# Designing an antibody Fv against a DUF3224 protein

The target is a DUF3224 domain-containing protein from Actinomycetes.

Target sequence: MVEIGELLTEERGRTVGRRVVAIEGGAVKVEVTFHARGVHKGAAYENIGTYWSVAHPGGALYSEWMGGMKTDHGAGLATWRGFGAGRLGEGDVRTYRGSIITENATGELASLTGVLAIFEFSIDDNGDMLRRTWELS

Starting design, with heavy (HC) and light (LC) chains each numbered sequentially: VH: QITLKESGPTLVKPTQTLTLTCTVSGFSLTRFGVHWIRQPPGKALEWLGVINSYDGKSYNAAFMSRLTITKDNSKNQVVLTMNNMDPVDTATYYCAREHLFSFFPAYWGQGTLVTVSS VL: DIQMTQSPSSLSASVGDRVTITCKASQDISYWLAWYQQKPGKAPKLLIYDADNRATGVPDRFSGSGYGTDFTFTISSLQPEDIATYFCQQNDYSLGTFGQGTKLEIK

Computed backbone of the complex, before any changes:
Amino acid sequence: MVEIGELLTEERGRTVGRRVVAIEGGAVKVEVTFHARGVHKGAAYENIGTYWSVAHPGGALYSEWMGGMKTDHGAGLATWRGFGAGRLGEGDVRTYRGSIITENATGELASLTGVLAIFEFSIDDNGDMLRRTWELS
Amino acid sequence: QITLKESGPTLVKPTQTLTLTCTVSGFSLTRFGVHWIRQPPGKALEWLGVINSYDGKSYNAAFMSRLTITKDNSKNQVVLTMNNMDPVDTATYYCAREHLFSFFPAYWGQGTLVTVSS
Amino acid sequence: DIQMTQSPSSLSASVGDRVTITCKASQDISYWLAWYQQKPGKAPKLLIYDADNRATGVPDRFSGSGYGTDFTFTISSLQPEDIATYFCQQNDYSLGTFGQGTKLEIK
Repeated sequence: MVEIGELLTEERGRTVGRRVVAIEGGAVKVEVTFHARGVHKGAAYENIGTYWSVAHPGGALYSEWMGGMKTDHGAGLATWRGFGAGRLGEGDVRTYRGSIITENATGELASLTGVLAIFEFSIDDNGDMLRRTWELS
Repeated sequence: QITLKESGPTLVKPTQTLTLTCTVSGFSLTRFGVHWIRQPPGKALEWLGVINSYDGKSYNAAFMSRLTITKDNSKNQVVLTMNNMDPVDTATYYCAREHLFSFFPAYWGQGTLVTVSS
Repeated sequence: DIQMTQSPSSLSASVGDRVTITCKASQDISYWLAWYQQKPGKAPKLLIYDADNRATGVPDRFSGSGYGTDFTFTISSLQPEDIATYFCQQNDYSLGTFGQGTKLEIK
């Protein structure tokens, strides 16, 4: 049985860049880069992530994600990638949900390697964001 | 409505252990960290530590040898324990929840003055 | 450890004046800095987070700027109710260090 397990990371930050990168099926494809700080098992880290999204008919958003993490203290490094979905036009906060795989994690982040995680990413109109990830087991 | 309230003794003797309880409502301790900050009378704010949403803890190095922060998610309580109190530890003690989109304390309790005196 | 140095330690200004307070970090903290207002006998109030974002309900006369090590807090037109002590705080997640504070008085 697939279960949502323990919280793996929690991070907060802001958008540092946004641009249109393509038009697909009459919809703009927007790339967003964010810079966040978070924690994993007591270790503080910074994360730079980029995602792009495209709207589909009916307001669904398809998105792909990538980024890198570095612990504030110590030797933790990681890269990650993911896929997610969201919806247009619902209130002040837009939420994406999906999956993340962390690659080549070292040091304080090493326990993230090989773990399939689910994420929830919330972003407001000002570009402020919150992301949480949980282990999927 | 987000609220935090500090409770515990207002007077302790030197060398005793202080235990303060922060009771929270309007949010879950599984989703937000809670900080402890103190302020000696007429002086600057001093950050003591934080317990985050999944029980990770960080302490100010100046206090970490005698400071413990714990929580009980089901009781909505965060507990500060500080050993070997000294008159210089007389201060108003605050607990505070982080902002929605940052790790900065945004929602503060009213504070409780703790006096350390014979 | 990151040290936060606030300047000035106190200042006195007239209603309507532009007031500027600075914080300097001992190392690069990007934009992870907040500003608080504390009135006598009250808990601190978060005014600015992440260097330049006003918290909900904070008047637009309060602003912040900066990146890296040098940060500025500004009151564009001082009001009588702005008498308070102002603090900065950095967010190195493992060490949430406050500045020493700036006491603001009105002539």

All structures and outcomes here are computed predictions rather than measurements.

## The light-chain loops and HC position 101

LC W32 rests against target H35, A36 and R37. Is the LC W32->E variant worth pursuing for binding?

No, it is predicted to bind worse. The variant cannot be placed reliably, so its contacts are unknown. Glutamate probably cannot replace tryptophan's broad packing surface.

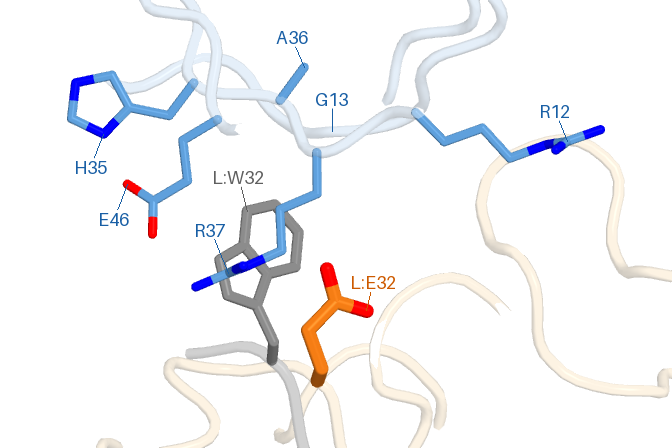
LC W32->E near target H35, A36 and R37, with the old side chain gray, the new one orange and target residues blue. Each close-up shows one of several predicted models, with close polar atoms joined by dashes; the discussion ignores those that don't recur across predictions.

HC F101 lies against target D124, D128, M129 and L130, and LC N53 hydrogen-bonds to target D128. Any binding penalty from HC F101->Y + LC N53->H?

None; the prediction is a bonus, and both substitutions carry forward. Tyrosine keeps the same neighbors, while histidine retains the D128 bond and adds packing and a hydrogen bond with target R14. That bridge may explain the gain, though neither substitution is tested alone.

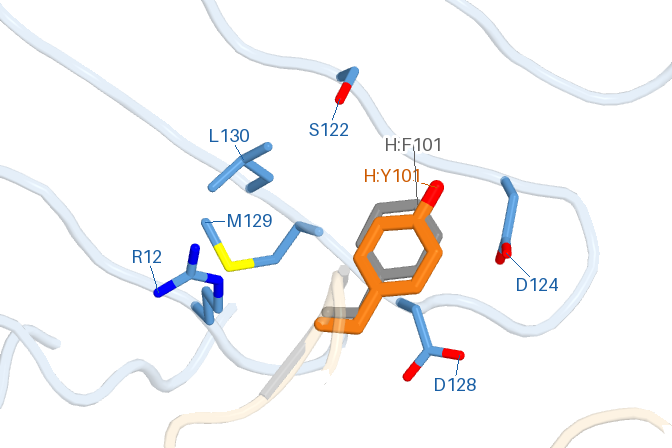
HC F101->Y among target D124, D128, M129 and L130.

HC Y54 touches target L7 and K41, and HC Y101 covers the target patch of D124 and D128 to L130. How does HC Y54->V + HC Y101->R affect binding strength?

Predicted strength is about the same, so neither is kept. Valine contacts target L7, V39 and K41. Arginine packs along the patch, forms a salt bridge with target D124 and hydrogen-bonds to S122 and the D128 backbone. Its length and charge may compensate for the missing ring.

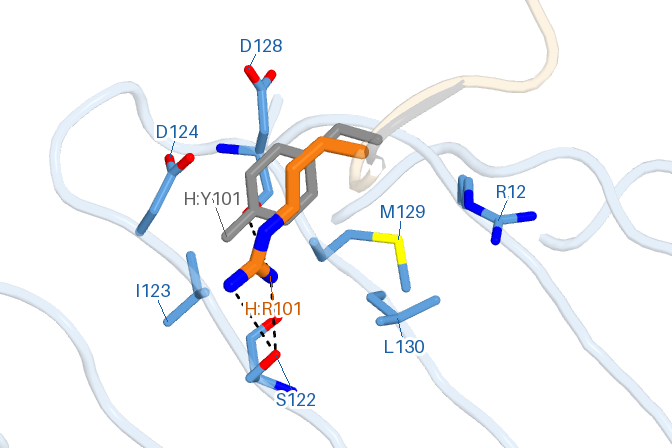
HC Y101->R near target S122, D124, D128 and L130.

HC Y101 therefore still covers that patch. Compared with the best design so far, does HC Y101->L improve binding?

No, predicted binding declines sharply, and no dependable pose emerges. Leucine likely lacks the reach and flat surface that phenylalanine, tyrosine and arginine share.

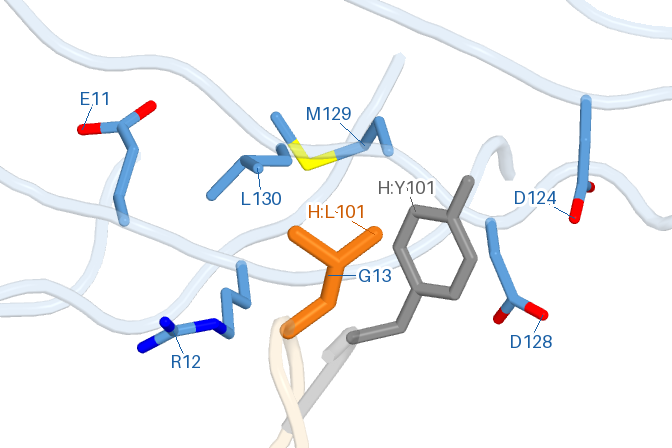
HC Y101->L, laid onto the earlier design's pose, near target D124, D128 and L130.

## The heavy-chain loops and their neighbors

HC G56 has no steady target contact, and HC S102 only grazes target R12. Does HC G56->I + HC S102->D bind less well than the best design so far?

Yes, it is predicted to bind less well. Isoleucine reaches target K41 and G42, while aspartate merely brushes R12 without forming a salt bridge. These contacts do not explain the decline.

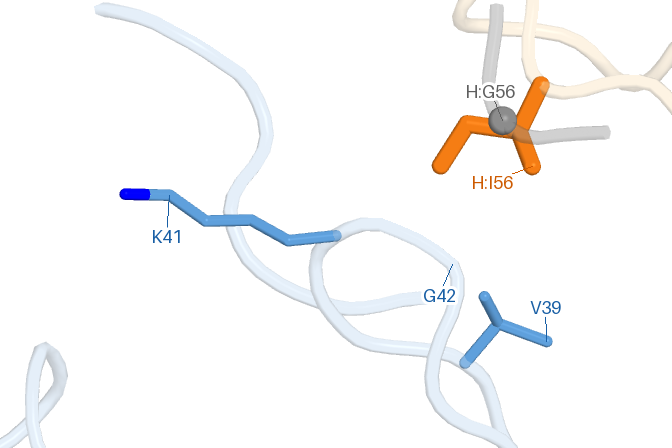
HC G56->I beside target V39, K41 and G42.

HC R31 makes a backbone hydrogen bond with target R132 despite their like charges, and HC Y101 sits against target D124, D128, M129 and L130. Is HC R31->H + HC Y101->D worth pursuing?

No, it is expected to bind far worse, and its placement is uncertain. A short, negative side chain beside two target aspartates plausibly loses packing and adds repulsion, although the histidine could also contribute.

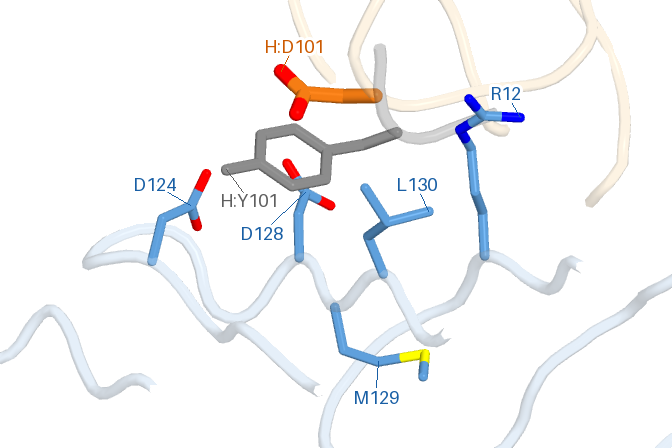
HC Y101->D near target D124, D128 and L130.

HC E98 forms a salt bridge with target R12. Any binding penalty from HC E98->V?

None is predicted, and no bonus either, so glutamate stays. Valine hardly reaches R12, suggesting that the salt bridge adds little overall, perhaps because pairing charges means stripping water from them.

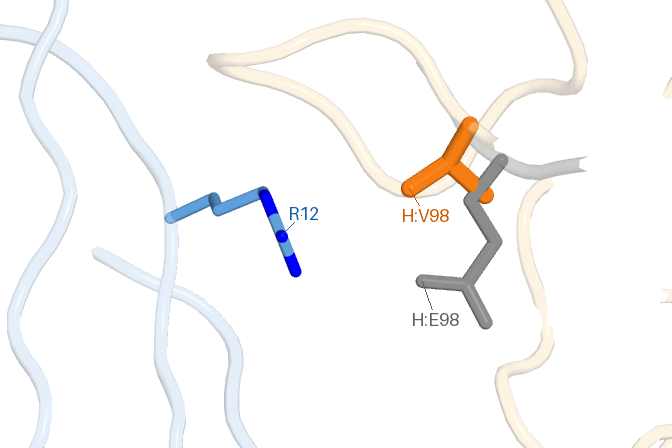
HC E98->V beside target R12.

HC L100 makes a backbone hydrogen bond with target R12, while LC S94 has no consistent partner. What is the impact of HC L100->H + LC S94->F?

Predicted binding strength increases, and both are kept. Histidine preserves the backbone bond and adds packing against target L130, while phenylalanine meets target G42 and A44. Elsewhere, HC Y54 gains a hydrogen bond to the target G42 backbone, and LC Y31 gains one to target H35. Broader contact from either new ring could account for the improvement.

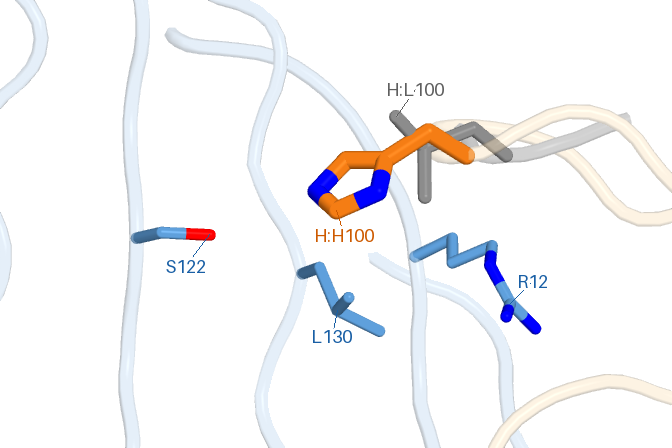
HC L100->H near target R12, S122 and L130.

## Around the target's arginines

HC F32 lightly touches target R12 and R132. Does HC F32->Y improve on the best design so far?

No, computed binding is on a par, and phenylalanine stays. Tyrosine only skims target R12, so its hydroxyl apparently finds no useful partner.

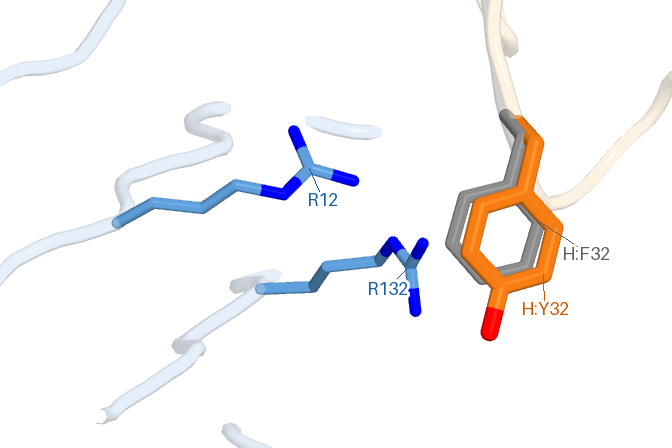
HC F32->Y near target R12 and R132.

LC W32 now leans on target R37. Does the LC W32->Q variant bind less well?

Yes, less well in the prediction. Glutamine still contacts R37, and LC D92 gains a salt bridge to that arginine, but LC N91 loses its backbone hydrogen bond with it. Together with the glutamate round, this suggests that target R37 is better served by a large aromatic face than by a smaller polar group.

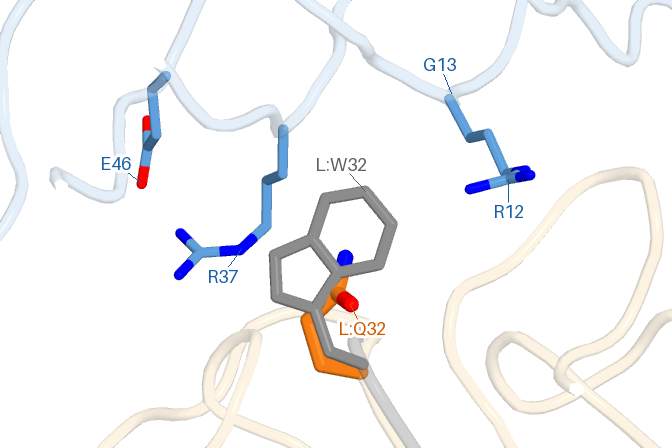
LC W32->Q near target R12, G13, R37 and E46.

HC F32 grazes target R12 and R132, while HC Y54 contacts target L7 and V39 and hydrogen-bonds to the G42 backbone. Is HC F32->Y + HC Y54->H worth pursuing?

Not for binding; the prediction is essentially unchanged, and neither is adopted. HC Y32 remains peripheral, and HC H54 keeps the packing without the hydrogen bond, which therefore seems dispensable.

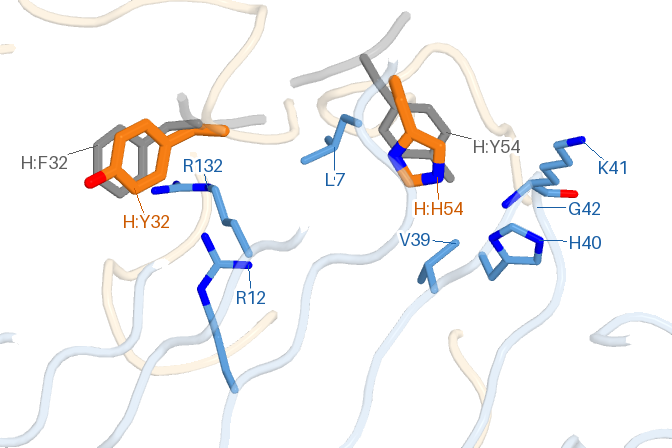
HC F32->Y + HC Y54->H with target L7, R12, V39, G42 and R132.

HC S53 hydrogen-bonds to target E10, and LC Y31 lies against target R14 and H35, hydrogen-bonding to the latter. Any binding penalty from HC S53->D + LC Y31->H?

Yes, a penalty is predicted. Aspartate puts negative charge beside target E10, histidine retains only a glancing contact with R14, and HC Y54 loses its bond to target G42. Repulsion, lost packing or both may be responsible.

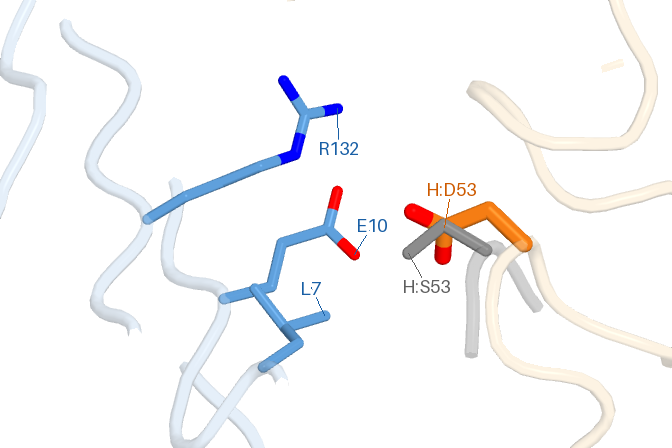
HC S53->D near target L7, E10 and R132.

## The CDR-H3 site and target D128

HC H100 touches target L130 and makes a backbone bond with R12, while HC Y101 covers the patch around target D128. How does HC H100->L + HC Y101->F, which restores both starting residues, affect binding?

Modelled binding strength decreases. Leucine keeps the backbone bond but loses target L130, while phenylalanine keeps the patch and adds S122. LC Y31 loses its hydrogen bond to target H35, although LC N91 gains one to target R37. The histidine and tyrosine appear useful as a pair, but their separate shares remain unknown.

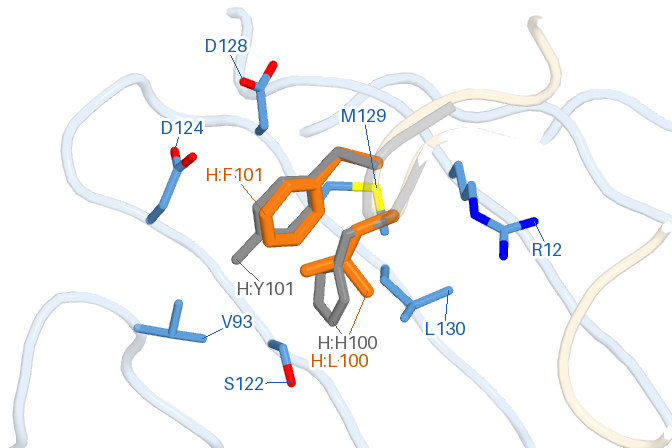
HC H100->L + HC Y101->F with target R12, S122, D128 and L130.

The framework residue LC Y49 presses against target D128 and hydrogen-bonds to it. Does LC Y49->H improve on the best design so far?

Yes, predicted binding improves, and the substitution carries forward. Histidine keeps the hydrogen bond without the packing, and HC Y54 loses its bond to target G42. A smaller donor may fit more comfortably beside the aspartate, though the contacts alone do not explain the gain.

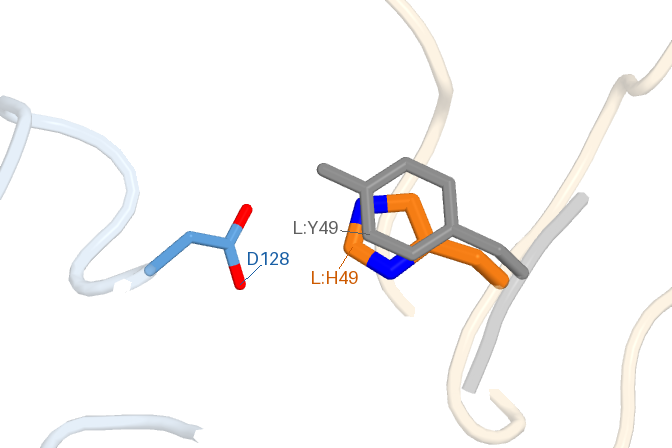
LC Y49->H beside target D128.

HC E98 packs and forms a salt bridge with target R12, close to the like-charged E10, while HC S102 just reaches R12. Does HC E98->Q + HC S102->W bind less well?

Yes, it is predicted to bind far less well, with no trustworthy pose. Because valine is tolerated at HC 98, crowding by tryptophan seems likelier to blame than the lost charge, but this round cannot separate the substitutions.

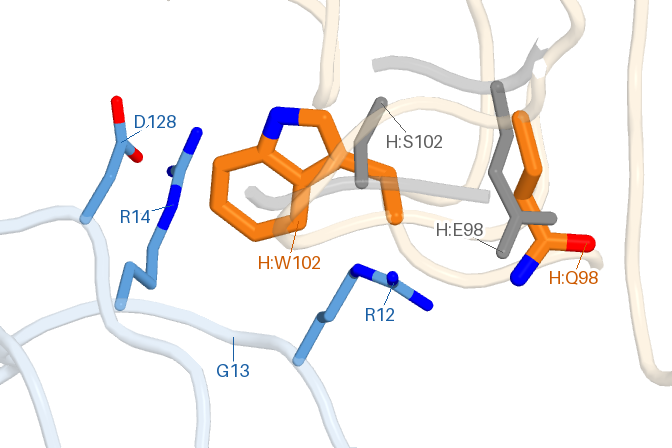
HC E98->Q + HC S102->W, laid onto the earlier design's pose, near target R12, G13, R14 and D128.

## The light chain's aromatic residues

LC Y31 contacts target R14 and H35, with a hydrogen bond to H35, while LC Y93 skims target R37, A44 and D72. Is LC Y31->T + LC Y93->L worth pursuing?

No, it is expected to bind far worse. Threonine scarcely reaches target R14, although leucine meets target D72 and H73, and LC D50 gains a salt bridge with target R37. Both rounds that replace LC Y31 lose ground, suggesting that its ring matters, but each includes another substitution.

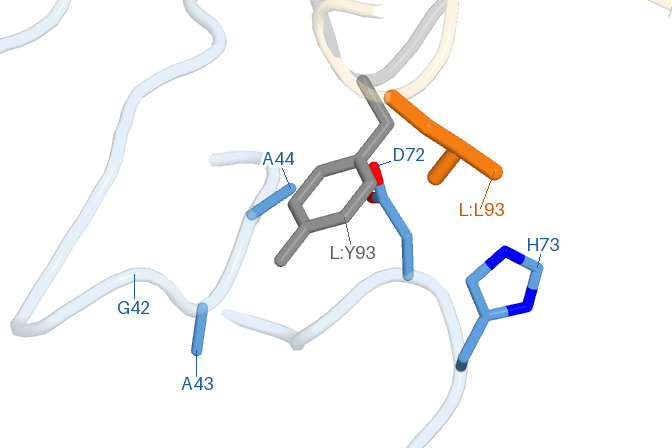
LC Y93->L near target A44, D72 and H73.

LC H53 sits against target R14 and D128 and hydrogen-bonds to D128, while LC Y93 brushes target R37, A44 and D72. Any binding penalty from LC H53->Y + LC Y93->D?

Yes, there is a predicted penalty. Tyrosine keeps the packing, but both it and LC H49 now lack a hydrogen bond to target D128. The new aspartate also sits near negatively charged target D72. Either effect could explain the decline.

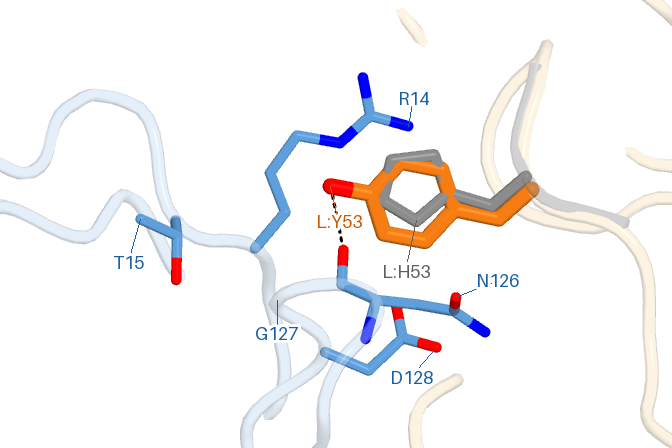
LC H53->Y near target R14, N126 and D128.

## What this target wants

The best design overall carries HC L100->H + HC F101->Y + LC Y49->H + LC N53->H + LC S94->F. Its interface is modelled with confidence, and it is predicted to bind far better than the starting design.

Final sequence: VH: QITLKESGPTLVKPTQTLTLTCTVSGFSLTRFGVHWIRQPPGKALEWLGVINSYDGKSYNAAFMSRLTITKDNSKNQVVLTMNNMDPVDTATYYCAREHHYSFFPAYWGQGTLVTVSS VL: DIQMTQSPSSLSASVGDRVTITCKASQDISYWLAWYQQKPGKAPKLLIHDADHRATGVPDRFSGSGYGTDFTFTISSLQPEDIATYFCQQNDYFLGTFGQGTKLEIK

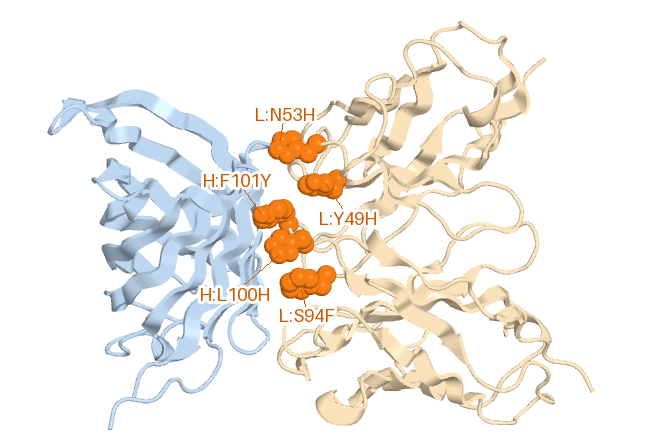
The whole final complex, with the target pale blue, the binder pale orange and side chains that differ from the start as orange spheres.

The predictions favor a large side chain with a flat face, such as tyrosine, at HC 101 over the target patch from D124 to L130, with HC H100 alongside. Target D128 appears to suit compact hydrogen-bond donors, here histidines at LC 49 and LC 53. Aromatic rings at LC Y31 and LC W32 cover target R14, H35 and R37, and LC F94 extends the interface to target V39. Single substitutions support the choices at HC 101, LC 32 and LC 49, while the others rest on paired changes. HC 32, HC 54 and HC 98 tolerate some variation.

The predictions disfavor leucine at HC 101 and smaller polar replacements for LC W32. Paired rounds also caution against shrinking LC Y31, adding bulk at HC 102, and placing aspartate at HC 53, HC 101 or LC 93, where it would face the target's own acidic residues.